# Tuning a helical minibinder against a DUF1834 family protein

The surface this binder covers is a stretch of beta sheet, bordered by a short helix and by loops. Hydrophobic side chains lie across its middle, with acidic residues along one edge and basic ones along another. It belongs to a DUF1834 family protein from a Deltaproteobacteria bacterium.

Target sequence: MNYGFDDYEAAILQALASLNTGTGGYLKTLKGYAGELDEDAALDNFIRGFPGVLVEVSEATYDAATMPFYLEEATVNLLVGSRSYRSEKAARGGSTGAYTILKDLRRLLLGKTLGLEIRPLQLVRQVKMTGLSPRAAKTAIYLAEYRLKNDYIAEEV

Starting binder: PSLEEEIEELAQDEKDYPAAIEETKRELKQLRKDKREANEKEKRTGGSPNLQFKKKLIARLIKLNQRLLKQTKKDLKENRKQYKKRKAEQ

Co-folded model of the target and the binder:
Amino acid sequence: MNYGFDDYEAAILQALASLNTGTGGYLKTLKGYAGELDEDAALDNFIRGFPGVLVEVSEATYDAATMPFYLEEATVNLLVGSRSYRSEKAARGGSTGAYTILKDLRRLLLGKTLGLEIRPLQLVRQVKMTGLSPRAAKTAIYLAEYRLKNDYIAEEV
Amino acid sequence: PSLEEEIEELAQDEKDYPAAIEETKRELKQLRKDKREANEKEKRTGGSPNLQFKKKLIARLIKLNQRLLKQTKKDLKENRKQYKKRKAEQ
């Protein structure tokens, strides 16, 4: 199928929509990445919106197969942030903690096609990026990388 | 809260602050390692949009943890000052 990165982003956000506070979920922030890492103030704003997830479709590769088909492999980054209790362990294990978010992401995305004509999503890795201040509430930030594969059809000339 | 309870809380906090400082130092050490690995990968591969996203994330988290480390050290000093003050009142 011929999809744009905006189609992939929208499908991922829709698949996660039940986690949003607006639909009875617990994510205060669920949206496409919009440069939150470009400035310190933008990151601080994202942290204030925890628990949250940002979706970033960063790149794709295209490998020729049998004409007119290419294998498109898109990289999807999910920036996952949470606040929880005194320790990093409690932060990861709480009801809105990072481990709960990562588990819910896997439940809703891993092995799914998201209503698109794509191969089932693969999870490449999950990486702890930081734990912050253990005294009162601990901020946990993870990066989850998913792989989206699509049999891309070269357009006619 | 009694004076005795306040002193006990300050004593517990003095035990907790050094652990928080060491945890933040460990996080910075890992993030600096992650930064070096990302820079080395960029040299090997010529970079990519995904790598630039990860590099931005690492850079922002380093600054955040540096800020946190400074604040936690400042809080420890204030805690020690308050502990001495409350002990003198006992």

The binder has 90 residues in two helices. Helix 1 runs beside the target's loop around Pro134, while helix 2 crosses the sheet and meets the short helix. Each round mutates the best design so far, called the parent. All structures and binding changes here are computed, and none has been observed in an experiment.

## Round 1: glutamine in place of Glu23, histidine in place of Arg60

Once these two mutations are in the sequence, predicted affinity is much lower. In the parent, binder Glu23 forms a salt bridge with target Lys138. Binder Arg60 hydrogen-bonds to the backbone of target Leu37 and Asp38, rests against Leu37 and Glu39, and pairs with Asp40.

The variant cannot be placed reliably on the target. A short, mostly neutral histidine is probably a poor substitute for arginine beside this acidic edge, but glutamine also removes a charge, so neither can be blamed alone.

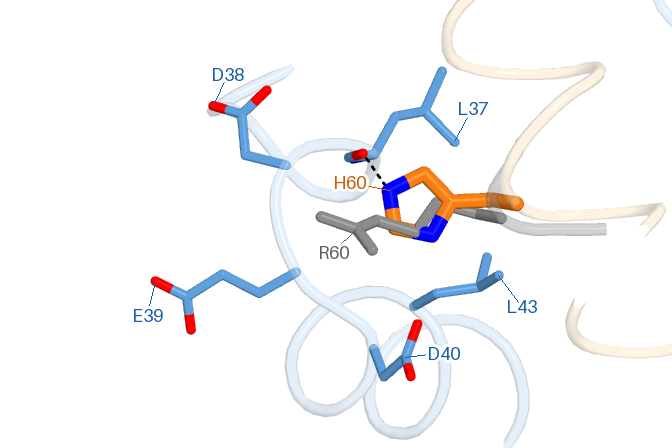
Histidine in place of binder Arg60 near target Leu37, Asp38, Glu39 and Asp40, with the old side chain gray, the new one orange and target residues blue. Throughout, dashed lines are the polar contacts of just the one model drawn; only those that persist from model to model count as bonds in the text.

## Round 2: aspartate in place of Ser48

Judged against the parent, this variant's predicted hold on the target is far looser. Binder Ser48, in the loop between the helices, hydrogen-bonds to target Glu59. With aspartate there, no trustworthy bound arrangement emerges. The likely cause is repulsion, since a neutral hydroxyl gives way to a negative charge beside another negative charge.

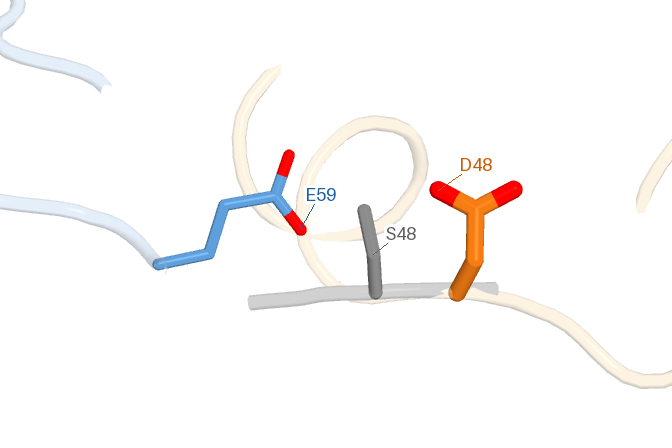
Aspartate in place of binder Ser48, beside target Glu59.

## Round 3: phenylalanine in place of Leu61

The prediction is that phenylalanine here weakens binding. Binder Leu61, on helix 2, lies against target Met129 and Thr130. The ring keeps both and also reaches Leu43, Leu79 and Ile141.

Elsewhere, though, binder Glu23 loses target Lys138, Leu64 loses Leu132, and Asn65 touches Thr130 without its former hydrogen bond. The extra bulk seems to gain local packing by unsettling its neighbors.

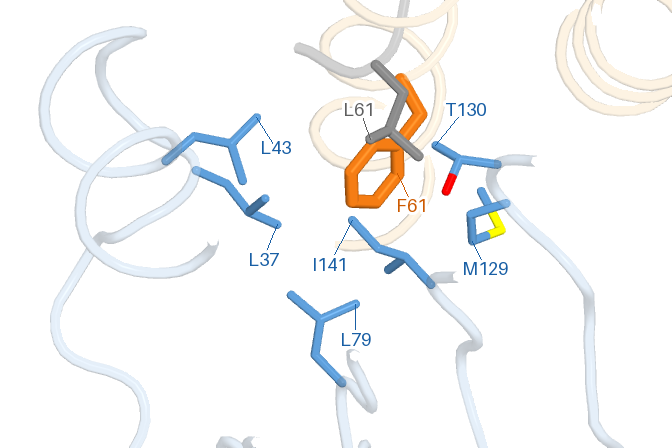
Phenylalanine in place of binder Leu61, among target Leu43, Leu79, Met129, Thr130 and Ile141.

## Round 4: arginine in place of Leu31, glutamine in place of Lys54

After these mutations, computed affinity is about the same. On helix 1, Leu31 only grazes target Met129, whereas arginine lies against it and hydrogen-bonds to its backbone. On helix 2, Lys54 packs against target Leu143 and pairs with Glu145, but sits near the like charge of Arg125. Glutamine gives up both the attractions and the repulsion.

The binder also loses its Glu23 and Lys63 salt bridges and Leu61's contact with target Thr130. Gains and losses may cancel, and the parent stays.

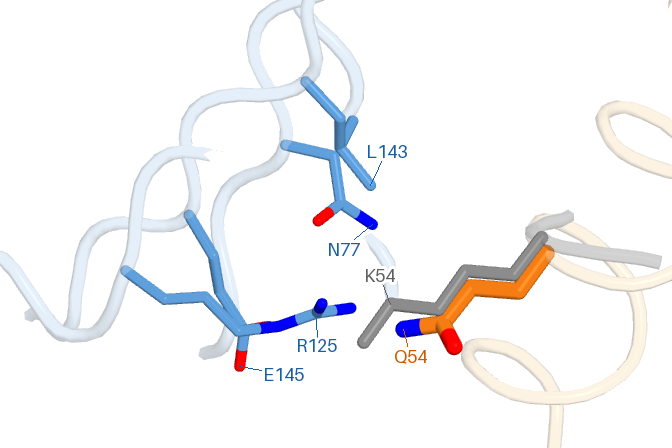
Glutamine in place of binder Lys54, near target Arg125, Leu143 and Glu145.

## Round 5: lysine in place of Tyr17, aspartate in place of Asn65

When this pair is applied, the binder's grip is expected to weaken sharply. In the parent, Tyr17 on helix 1 leans on target Arg135, and Asn65 on helix 2 hydrogen-bonds to target Thr130.

The variant's position on the target is uncertain. Lysine would bring a positive charge toward Arg135, and aspartate lacks asparagine's hydrogen-bond donor. Either could account for the loss.

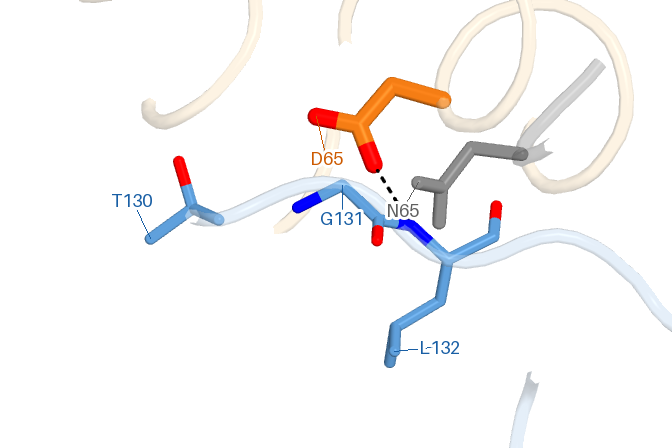
Aspartate in place of binder Asn65, near target Thr130, Gly131 and Leu132.

## Round 6: tyrosine in place of Leu68

With tyrosine in the sequence, modelled affinity is far lower. Binder Leu68, on helix 2, makes a hydrophobic contact with target Leu132, and the variant yields no dependable complex. A longer, rigid side chain with a polar tip may not fit against this loop.

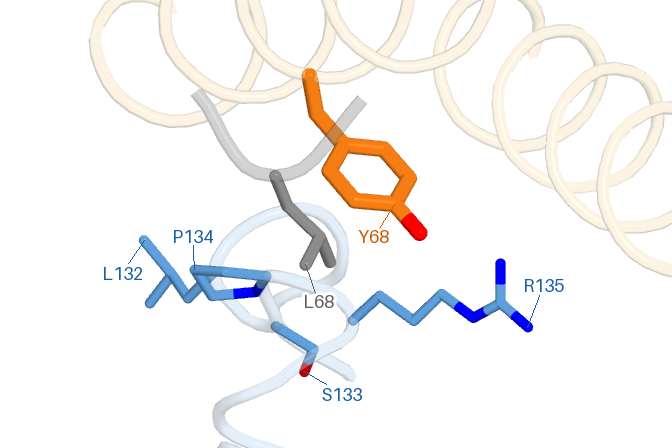
Tyrosine in place of binder Leu68, beside the target loop from Leu132 to Arg135.

## Round 7: arginine in place of Lys85

Compared with the parent, this variant's predicted hold is firmer, and it becomes the new parent. Position 85 lies near the far end of helix 2, where neither side chain steadily touches the target. Binder Leu68 picks up target Pro134, while Leu57 loses Leu143. These contacts do not explain the improvement.

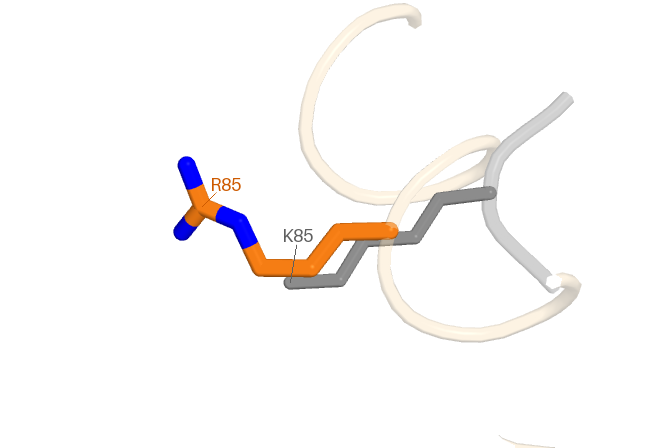
Arginine in place of binder Lys85, with no target residue close enough to draw.

## Round 8: methionine in place of Arg67

The forecast is that methionine here weakens binding greatly. Binder Arg67 forms a salt bridge with Asp44 on the target's short helix. Methionine is long but uncharged and finds no lasting partner, and nearby binder Leu64 loses target Ile47. The charge pair probably helps hold this part of helix 2 down.

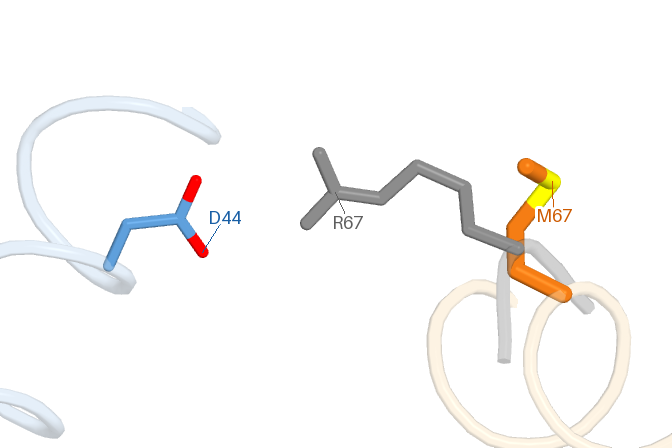
Methionine in place of binder Arg67, near target Asp44.

## Round 9: leucine in place of Glu27

After this mutation, predicted affinity is essentially unchanged, so the parent stays. Binder Glu27, on helix 1, pairs with target Lys128 and hydrogen-bonds to Thr130 and the Gly131 backbone. Leucine can make none of those bonds, but packs against Lys128 and Thr130.

Binder Asp16, Tyr17 and Ala20 gain contact with target Pro134, while Glu23 loses a hydrogen bond to Ser133, Lys56 loses Leu37 and Leu61 loses Thr130. The new packing apparently offsets the losses.

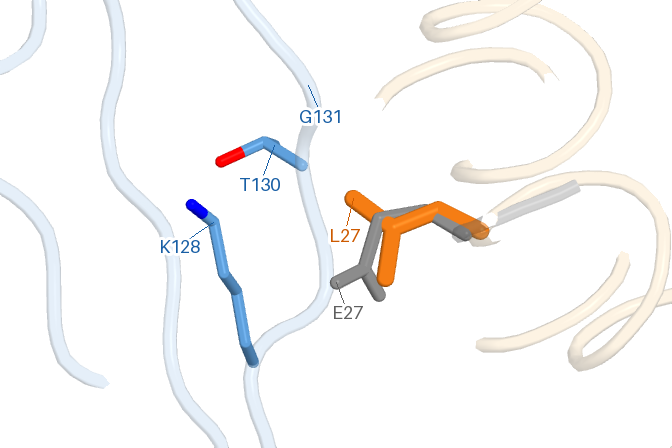
Leucine in place of binder Glu27 near target Lys128, Thr130 and Gly131, with the old binder laid onto the new pose.

## Round 10: tyrosine in place of Leu64

When tyrosine goes in, the computed grip weakens considerably. Binder Leu64 sits between target Ile47 and Leu132. Tyrosine keeps Ile47 and reaches Thr139 with a hydrogen bond, but lets go of Leu132.

Although binder Asp16 and Ala20 gain target Pro134, Arg60 loses Leu43, and the hydrogen bonds from Glu23 to Ser133 and Asn65 to Thr130 disappear. As at positions 61 and 68, a ring seems too bulky for a leucine's place.

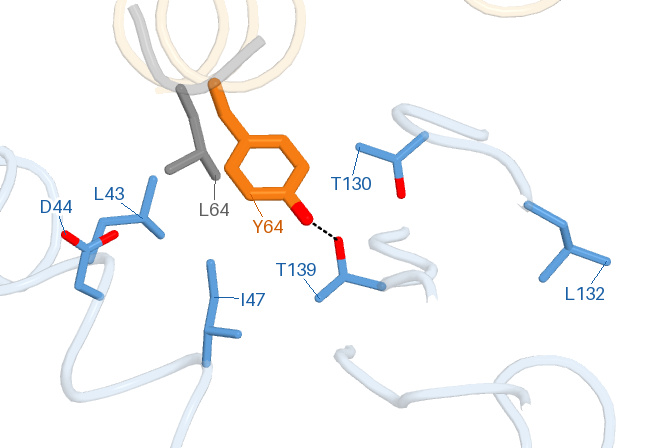
Tyrosine in place of binder Leu64, among target Ile47, Leu132 and Thr139.

## Round 11: phenylalanine in place of Glu23 and of Asp34

Once both phenylalanines are in, predicted affinity is higher, and this design, which keeps Arg85, becomes the parent. Binder Glu23 bonds to target Ser133 and Lys138, whereas the ring lies along Gly131, Leu132 and Ser133. Binder Asp34 has no steady partner, whereas its replacement covers target Val127 and Met129.

Binder Leu31, Leu57 and Arg60 add contacts with target Thr130, Leu143 and Asp40, respectively. Glu27 loses its Lys128 salt bridge and its packing against Thr130, and Leu68 loses Pro134. Helix 1 probably benefits from burying more nonpolar surface, though the credit belongs to the pair.

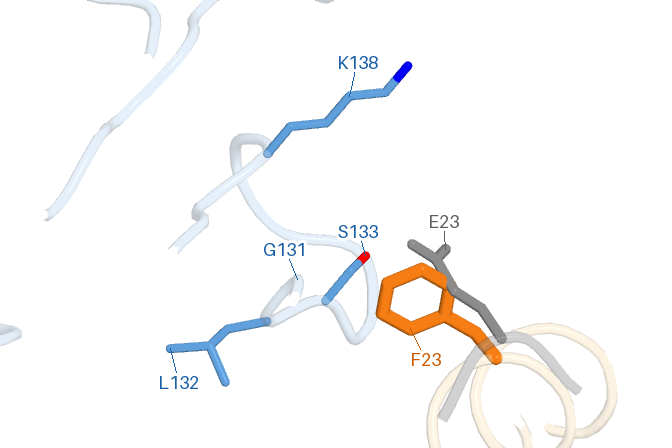
Phenylalanine in place of binder Glu23, near target Gly131, Leu132, Ser133 and Lys138.

## Round 12: tryptophan in place of Tyr17, threonine in place of Glu27

Set against the parent, this variant's modelled hold is looser. Tryptophan rests on target Arg135 as tyrosine does. Threonine touches target Thr130 but lacks Glu27's hydrogen bonds to Thr130 and Gly131, and binder Leu31 loses Thr130.

Leucine dropped those bonds without penalty in an earlier parent, so they are probably not the whole story. Threonine may be too short to compensate, or tryptophan may carry a cost.

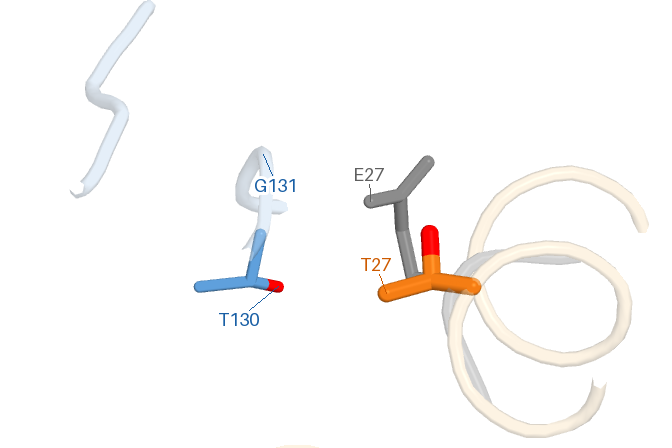
Threonine in place of binder Glu27, beside target Thr130 and Gly131.

## Round 13: tryptophan in place of Phe23, lysine in place of Glu27

The expectation is that these mutations weaken binding severely. Phe23's packing along the target loop and Glu27's hydrogen bonds give way to glancing contacts around target Lys128 and Gly131. Binder Leu61 gains target Ile141, but Leu31, Asn50 and Leu64 lose Thr130, Thr75 and Leu43, respectively.

Tryptophan may be oversized, and lysine may be repelled by Lys128. This round cannot separate the two effects.

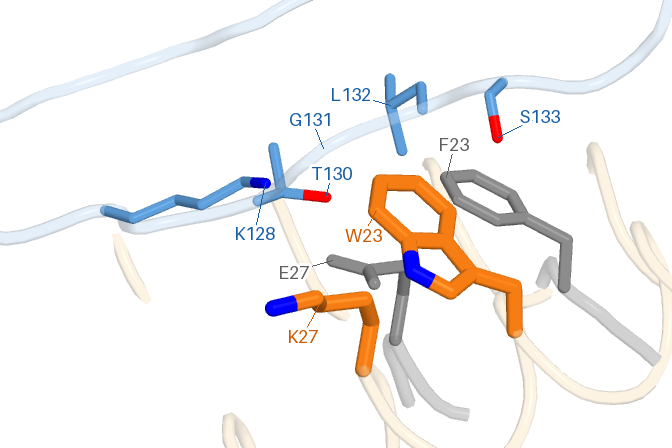
Tryptophan in place of binder Phe23 and lysine in place of Glu27, along target Lys128 and Thr130 to Ser133.

## Round 14: valine in place of Thr24

After this swap, computed affinity is about the same, and the parent is kept. Neither of these similarly shaped side chains on helix 1 maintains contact with the target. A salt bridge appears between binder Lys63 and target Asp40, without evident benefit.

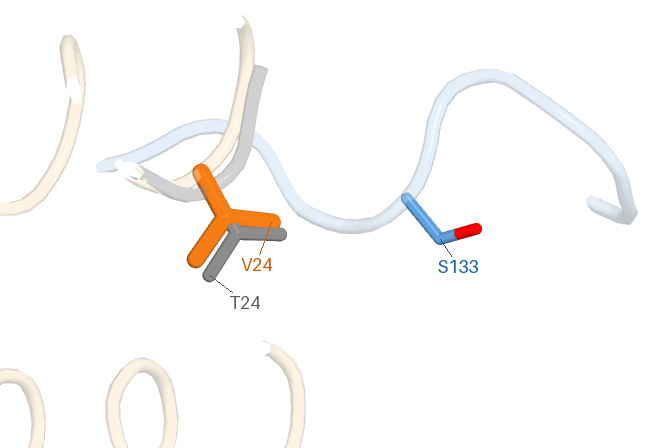
Valine in place of binder Thr24, near target Ser133.

## Round 15: histidine in place of Phe23, isoleucine in place of Thr72

When both are applied, predicted binding should persist roughly unchanged, so the parent stays. Histidine keeps Phe23's contact with target Ser133 and trades the remaining packing for a hydrogen bond to the Gly131 backbone. On helix 2, Thr72 has no steady partner, and isoleucine just brushes Ser133.

Binder Asp16 gains a salt bridge with target Arg135, while Leu31 loses Thr130. Position 23 seems to accept a modest ring, whether polar or not.

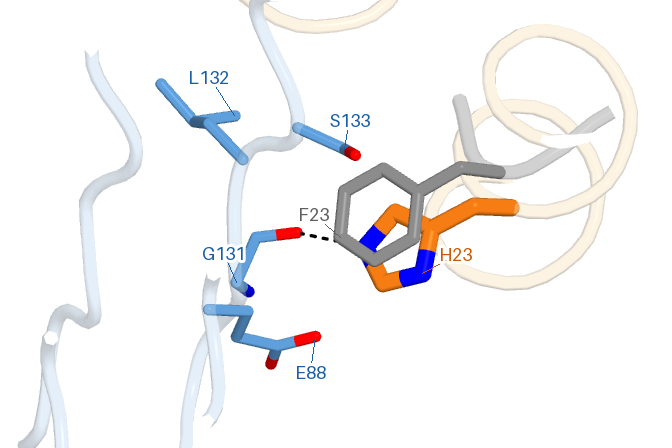
Histidine in place of binder Phe23, near target Gly131, Leu132 and Ser133.

## Round 16: alanine in place of Pro49

With alanine in the sequence, modelled affinity is much the same, and the mutation is not kept. Binder Pro49, at the start of helix 2, rests against target Glu59. Alanine has the backbone NH that proline lacks and hydrogen-bonds to Glu59 through its backbone, while binder Ser48 loses its own bond there. It looks like an even exchange.

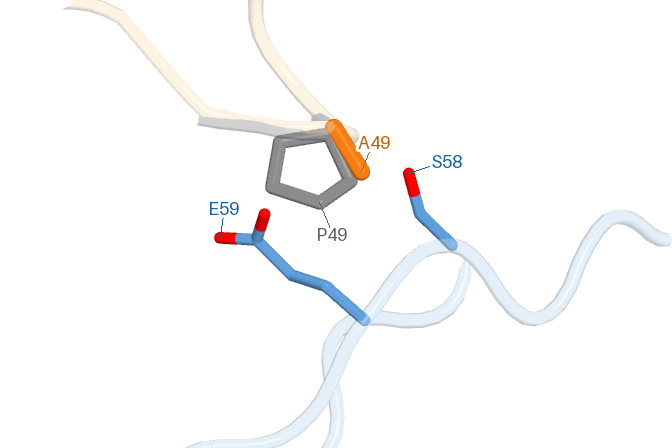
Alanine in place of binder Pro49, beside target Ser58 and Glu59.

## The best design

The best design comes from round 11, with phenylalanine in place of Glu23 and Asp34 and arginine in place of Lys85. It is predicted to bind far better than the starting design, and its interface is modelled with confidence.

Final binder: PSLEEEIEELAQDEKDYPAAIEFTKRELKQLRKFKREANEKEKRTGGSPNLQFKKKLIARLIKLNQRLLKQTKKDLKENRKQYKRRKAEQ

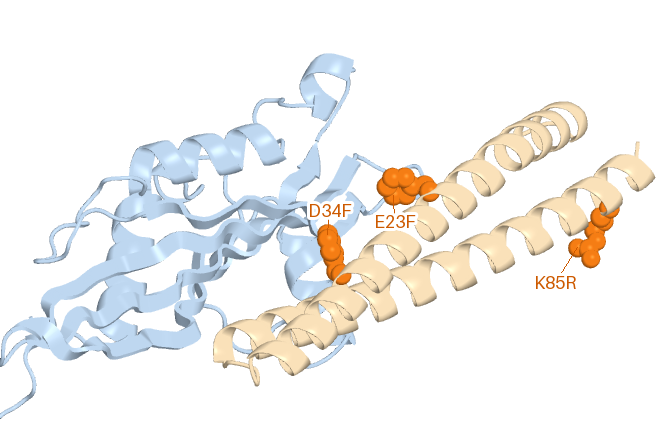
The whole final complex, with the target pale blue, the binder pale orange and side chains that differ from the start as orange spheres.

## What this target wants from a binder

The predictions favor a hydrophobic center of moderate size. Binder Phe53 and Leu57, neither varied here, cover target Leu37 and the neighboring sheet. Leucine suits binder positions 61, 64 and 68, where each aromatic replacement lowers predicted binding.

Along the target's acidic edge, they favor arginine at binder position 67 for Asp44, and probably at 60 for Asp40 and the adjacent backbone. Near target Glu59, binder Ser48 and Asn50 supply neutral hydrogen bonds, and position 49 takes proline or alanine. Binder Asn65, which bonds to target Thr130, is prudent to keep.

On helix 1, they favor phenylalanine at 34 over target Val127 and Met129, together with phenylalanine or perhaps histidine at 23. Position 27 accepts glutamate or, in an earlier parent, leucine. Arg85 is favored for reasons the contacts leave open.

The clearest things to avoid are extra bulk at the helix 2 leucines, a negative charge at 48 and losing the positive charge at 67. Lysine facing target Lys128 or Arg135 is also suspect, though each was tried only alongside another mutation.